# Side-chain swaps in a minibinder against a DUF7716 protein

The target was a DUF7716 domain-containing protein from Burkholderiales.

Target sequence: MNSLTVNSYYKIDDLIEIVKNKEDRDSIYMVYVPDGTDDLSVGMQVYVGDVPDFDEDDNEVFPDFVGNNGLEVGYRRDQFQDVIDLAYRQKPTVSIDEVVECLNHYAEYDDFLDLS

Starting binder: LEEIARRVEKVLRRPTFKREEVEQLIKELEELAEGDISEHDKKLIAYYIYLLKLLLNNGYMITYKRIRRIRRAQ

All structures and outcomes reported here came from computational prediction, and none was measured.

## Met61Pro

Swapping the binder's loop residue Met61 for proline was predicted to stabilize the complex, and this candidate became the template, the design on which further swaps were made. Methionine had rested against target Arg76, whereas proline only grazed target Asp110. The backbone of binder Ile62 gained a hydrogen bond to target Gln79, perhaps because proline restricted the loop to a suitable shape.

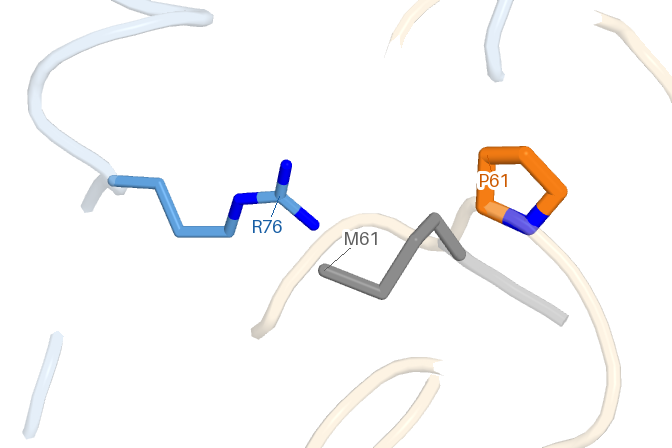
Met61Pro beside target Arg76, with the old side chain in gray, the new one in orange and the target in blue. In every panel, a dashed line is a polar contact in that particular model; some don't hold up in repeat predictions, and the text doesn't count them.

## Tyr50Phe

Tyr50Phe, in helix 3, was predicted to be tolerated, ranking about level with the template, which was kept. Removing the hydroxyl ended contact with target Glu60, including a hydrogen bond, but the ring still lay against target Met30 and Val51 through Phe54. The ring therefore seemed to matter more than its hydroxyl.

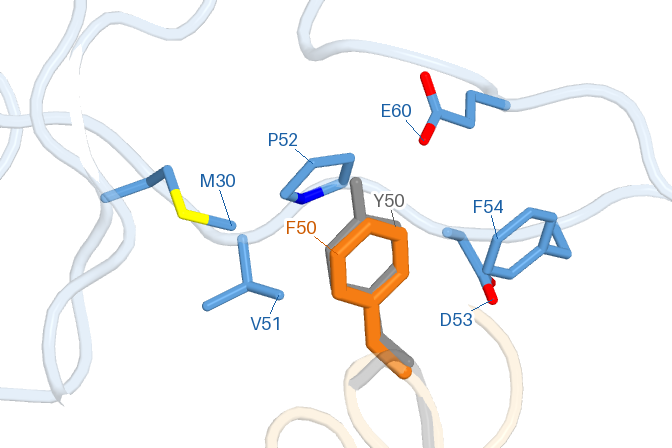
Tyr50Phe among target Met30, Val51, Pro52, Asp53, Phe54 and Glu60.

## Lys53Leu

The candidate carrying Lys53Leu in helix 3 ranked far lower than the template. Both side chains touched target Phe54, so the contacts did not explain the drop. Losing a positive charge near an acidic target may have contributed.

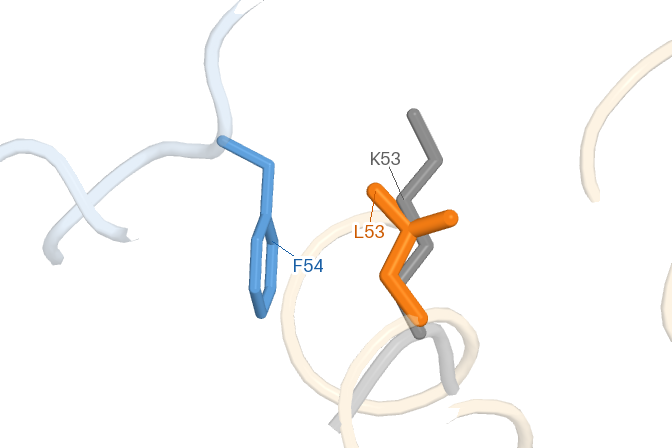
Lys53Leu next to target Phe54.

## Arg71Asp

Predicted affinity was lower with Arg71Asp in helix 4. Arginine had formed a salt bridge with target Glu60, while aspartate found no lasting partner, and binder Lys65 also lost its bridge to target Asp38. A short, negative side chain probably suited this acidic surface poorly.

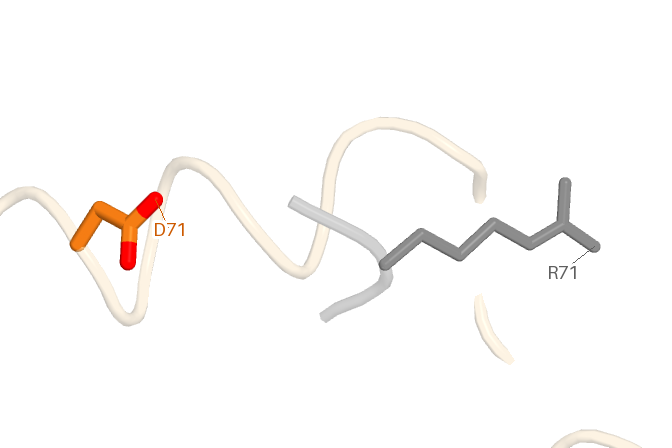
Arg71Asp, with the old binder overlaid on the new pose and no target residue near enough to draw.

## Leu44Phe

Leu44Phe, in helix 3, was predicted to destabilize the complex. The ring kept leucine's contact with target Ile28 and also reached target Asp26, but binder Lys43 lost touch with Ile28. The added bulk may have disturbed the neighboring packing.

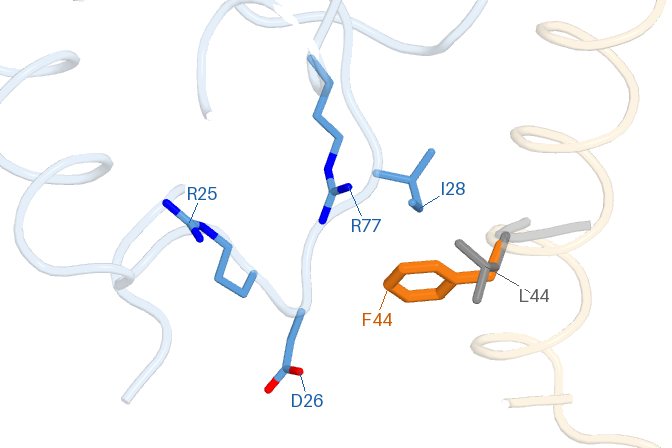
Leu44Phe with target Arg25, Asp26, Ile28 and Arg77.

## Lys53Ile, Leu54Ile and Arg68Asn

A candidate combining Lys53Ile and Leu54Ile in helix 3 with Arg68Asn in helix 4 ranked lower. Both isoleucines stayed against target Phe54. Asparagine preserved the hydrogen bond to the backbone of target Val73, but not the salt bridge with target Glu72. Lost charge was a plausible cause, although the swaps were not tested separately.

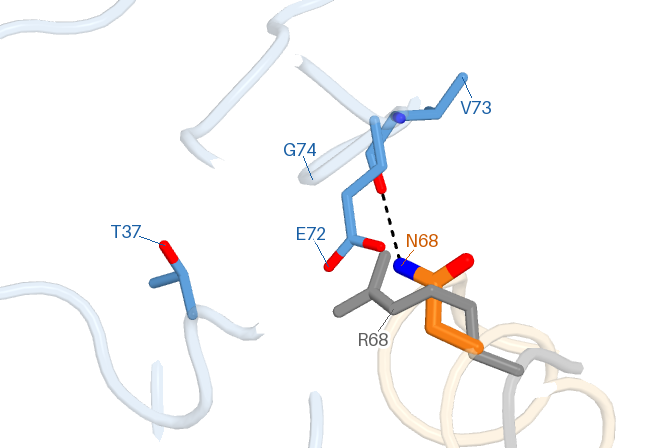
Arg68Asn with target Thr37, Glu72, Val73 and Gly74.

## Arg13His

In helix 1, Arg13His was predicted to be damaging. A salt bridge with target Asp82 gave way to a glancing contact. The shorter, mostly neutral histidine apparently offered too little in its place.

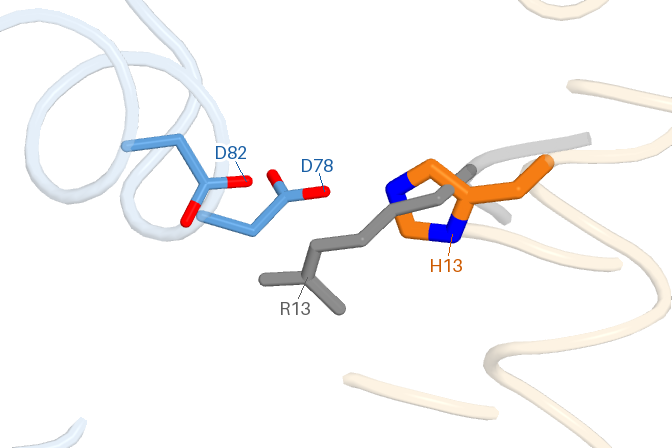
Arg13His near target Asp78 and Asp82.

## Leu51Phe

Leu51Phe, in helix 3, lowered predicted affinity. Phenylalanine remained against target Arg76 and extended to target Met30, which lost its contact with binder Tyr50. The two rings may have competed for the same space.

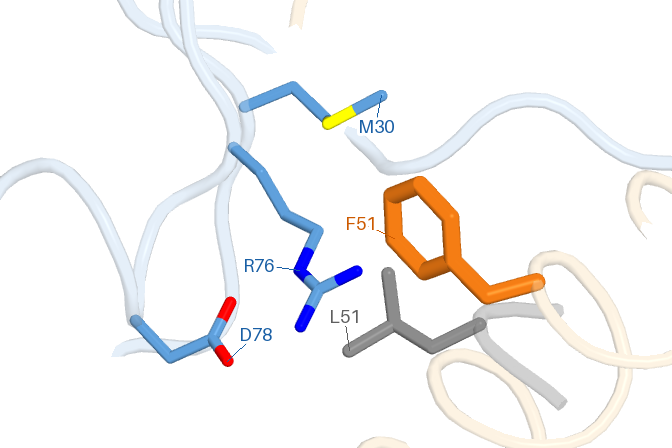
Leu51Phe with target Met30, Arg76 and Asp78.

## Tyr47Trp

With Tyr47Trp in helix 3, the candidate ranked below the template. Tryptophan kept the contacts with target Ile28, Val51 and Arg77 and spread onto Arg76 and Asp78, but tyrosine's hydrogen bond to the Asp78 backbone disappeared. Broader packing seemingly did not make up for a well-placed hydroxyl.

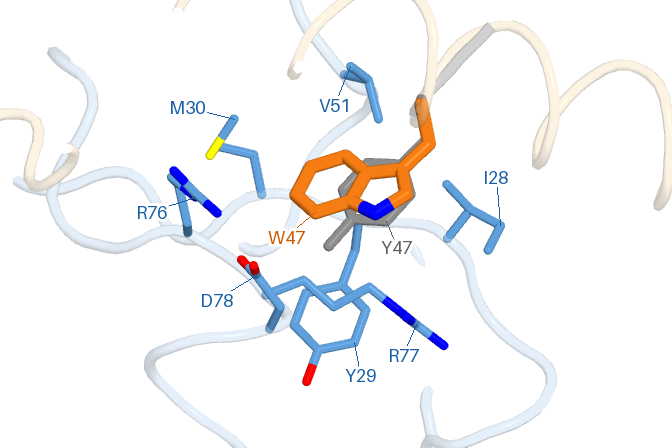
Tyr47Trp among target Ile28, Met30, Val51, Arg76, Arg77 and Asp78.

## Arg13Lys, His40Tyr and Tyr64Met

Together, Arg13Lys, His40Tyr and Tyr64Met were predicted to stabilize the complex greatly, and all three entered the template. In helix 4, Met64 gave up tyrosine's hydrogen bond to target Glu60 but lay along target Val73, Gly74, Tyr75 and Arg76, where tyrosine had reached only Val73. In helix 3, Tyr40 traded a hydrogen bond to the backbone of target Asp26 for packing against Asp26 and Ile28.

Lys13, in helix 1, lost the salt bridge with target Asp82, so that bridge was dispensable in this combination. Better packing by the flexible methionine and the larger ring may have outweighed the polar losses, but no single swap could be credited.

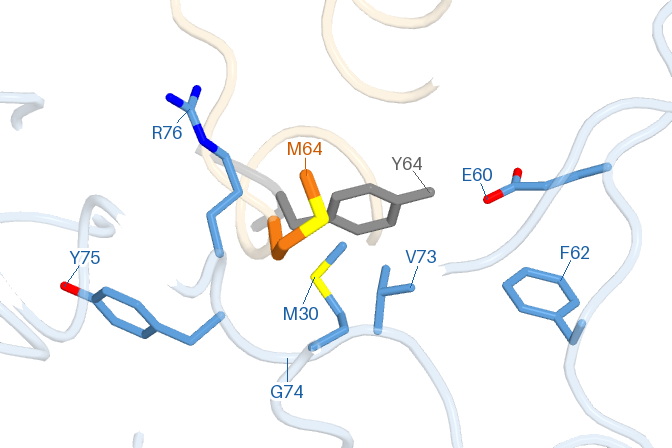
Tyr64Met with target Met30, Glu60, Phe62 and Val73 through Arg76.

## Arg69Asn

Against the new template, predicted affinity was far lower with Arg69Asn in helix 4. The salt bridge with target Glu108 vanished. Binder Arg68 also lost its contact with target Val33 and its hydrogen bonds to the backbone of target Thr37 and Asp38, suggesting that this swap unsettled its neighbor as well as removing a charge.

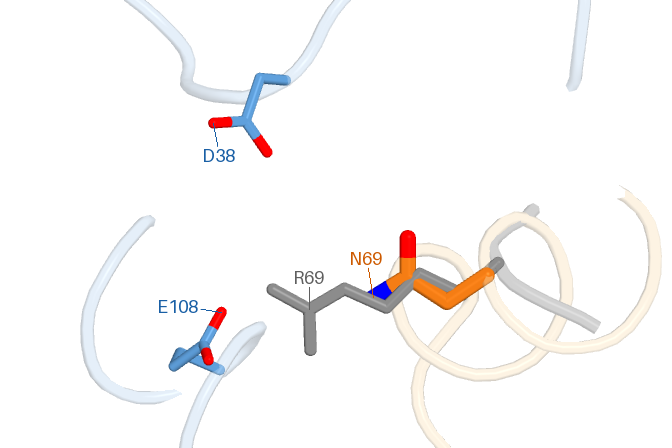
Arg69Asn near target Asp38 and Glu108.

## Leu44Ile, Lys53Glu and Arg72Gly

Leu44Ile and Lys53Glu in helix 3, with Arg72Gly in helix 4, were predicted to be severely damaging. This candidate could not be placed reliably on the target, so its contacts were unknown. In the template, Leu44 had touched target Ile28, Lys53 had touched target Phe54, and Arg72 had engaged target Gly36, Thr37 and Glu72. Charge repulsion or a helix loosened by glycine could have contributed.

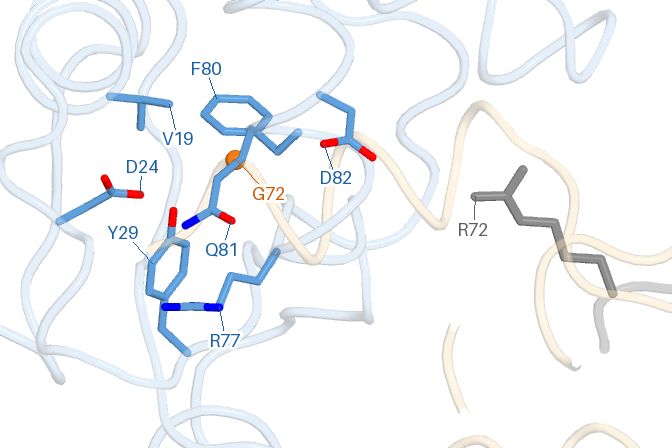
Arg72Gly, with the candidate overlaid on the earlier design's pose and target Val19, Asp24, Tyr29, Arg77, Phe80, Gln81 and Asp82 drawn.

## Leu1Met

Leu1Met, at the binder's N-terminus, was predicted to be advantageous and was carried into the template. Neither residue made a persistent contact with the target, leaving the gain unexplained.

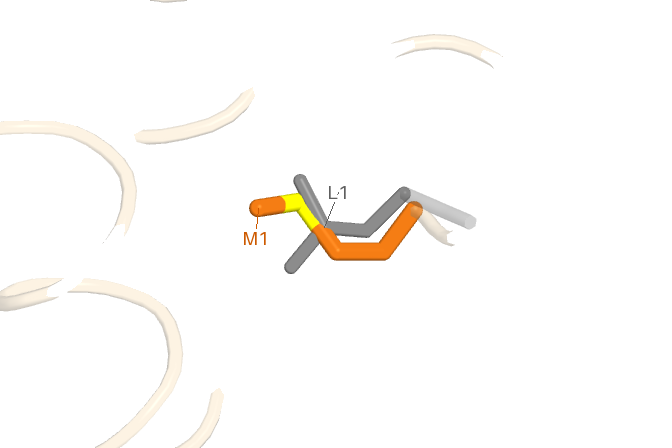
Leu1Met, with no target residue close enough to show.

## Lys43Met, Met64Ala and Lys65Asn

Combining Lys43Met in helix 3 with Met64Ala and Lys65Asn in helix 4 gave a candidate that ranked far lower. Met43 still touched target Ile28, but Ala64 retained only target Gly74 from methionine's broad footprint, and Asn65 lacked the salt bridges with target Asp38, Asp39 and Glu108. The helix 4 losses were the likeliest cause, though not isolated. A new bridge from binder Arg66 to target Asp110 evidently did not compensate.

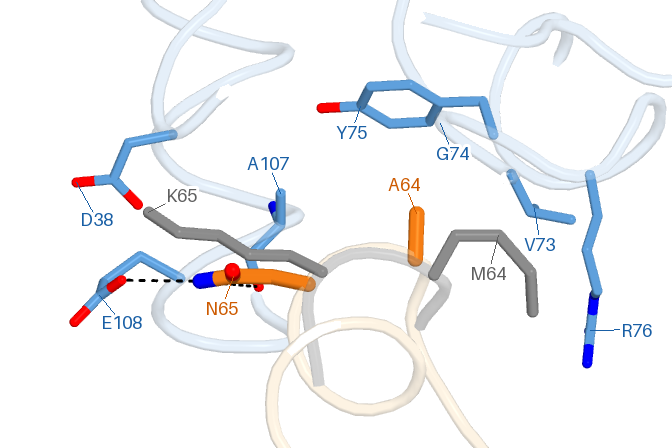
Lys65Asn and Met64Ala with target Asp38, Val73 through Arg76, Ala107 and Glu108.

## Tyr40Ile, Leu51Thr and Lys53Tyr

The helix 3 swaps Tyr40Ile, Leu51Thr and Lys53Tyr were predicted to destabilize the complex strongly. Ile40 kept target Ile28 but no longer reached Asp26, while Thr51 and Tyr53 stayed against target Arg76 and Phe54, respectively. Binder Arg68 lost hydrogen bonds to the backbone of target Asp38 and Gly74, hinting at a wider shift that could not be traced to one swap.

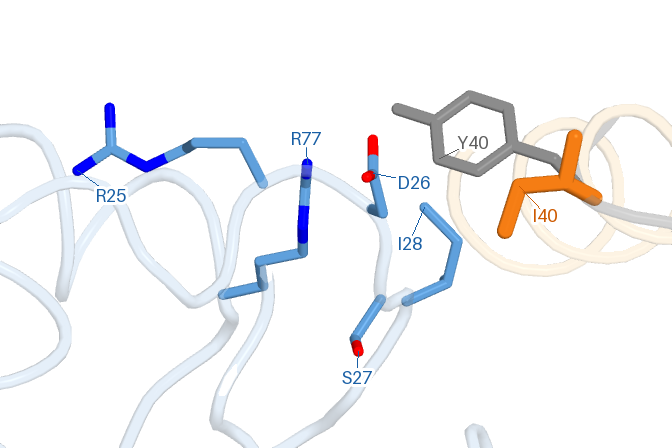
Tyr40Ile beside target Arg25 through Ile28 and Arg77.

## Leu51Phe, Arg68Lys and Arg71Val

Predicted affinity was much lower when Leu51Phe in helix 3 accompanied Arg68Lys and Arg71Val in helix 4. Lys68 kept the salt bridge with target Glu72 and the hydrogen bond to Thr37, but lost those to the backbone of target Asp38, Val73 and Gly74, probably because lysine lacks arginine's broad array of donors. Val71 could not form the bridge to target Glu60. Leu51Phe had already ranked lower alone, so all three may have contributed.

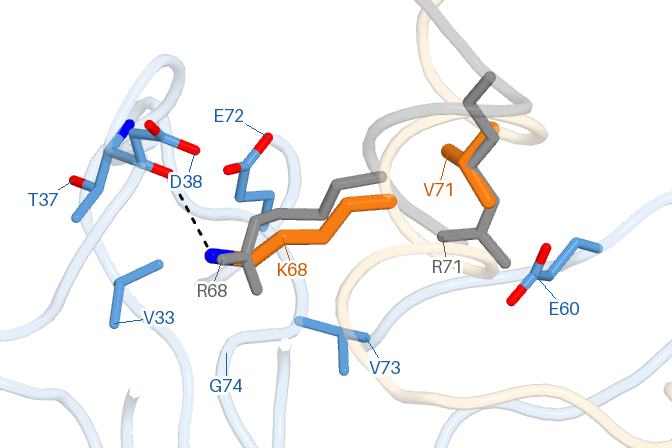
Arg68Lys and Arg71Val with target Val33, Thr37, Asp38, Glu60 and Glu72 through Gly74.

## Tyr40Phe, Asn57Val and Arg69Leu

The candidate with Tyr40Phe and Asn57Val in helix 3 and Arg69Leu in helix 4 ranked far below the template. Phe40 preserved the packing with target Asp26 and Ile28, and Val57 settled against target Phe54. However, Leu69 lost the bridge to target Glu108, and the backbone of binder Ile62 lost its hydrogen bonds to target Arg76 and Gln79. The parallel with Arg69Asn suggested, without proving, that removing Arg69 was costly.

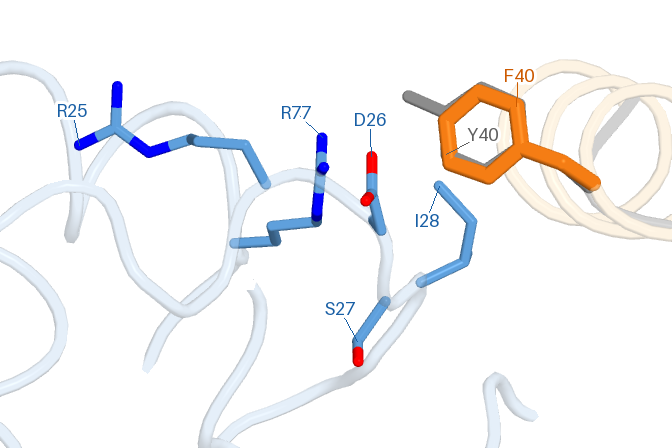
Tyr40Phe beside target Arg25 through Ile28 and Arg77.

## The design with Leu1Met, Arg13Lys, His40Tyr, Met61Pro and Tyr64Met

The best design carried these five swaps. It ranked far higher than the starting binder, and its interface was predicted with confidence.

Final binder: MEEIARRVEKVLKRPTFKREEVEQLIKELEELAEGDISEYDKKLIAYYIYLLKLLLNNGYPITMKRIRRIRRAQ

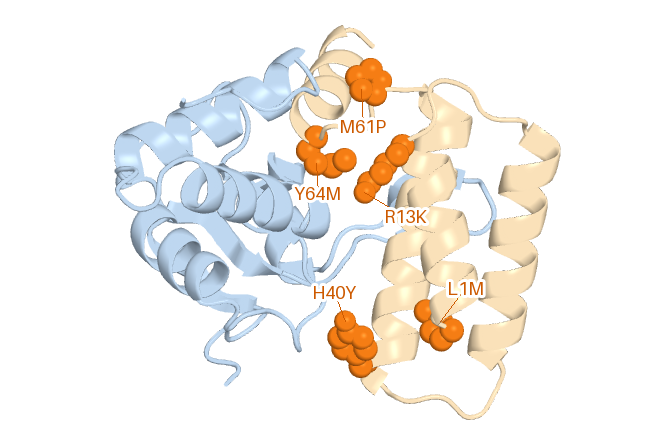
The whole final complex, with the target in pale blue, the binder in pale orange and the side chains that differ from the start as orange spheres.

## What the predictions favored

On binder helix 4, the predictions favored long, positive side chains facing the target's acidic residues: Lys65 at Asp38, Asp39 and Glu108, Arg68 and Arg72 at Glu72, Arg69 at Glu108, and Arg71 at Glu60. Single swaps supported this at positions 69 and 71, while the evidence elsewhere came from combinations. Arginine at 68 also bonded extensively to the target backbone. Nearby, the preferred design had a flexible, hydrophobic methionine at 64 along target Val73 through Arg76, and proline at loop position 61.

On helix 3, the predictions favored tyrosine at 47, whose hydroxyl reached target Asp78, and an aromatic ring at 50, with or without a hydroxyl. They preferred leucine to phenylalanine at 44 and 51, and every candidate that replaced Lys53 ranked lower. Tyrosine at 40 covered target Asp26 and Ile28, although its benefit was never isolated.

The changes to avoid, on these predictions, were removing or reversing positive charge on the contact face, enlarging the side chains at binder positions 44, 47 and 51, and probably trimming Met64.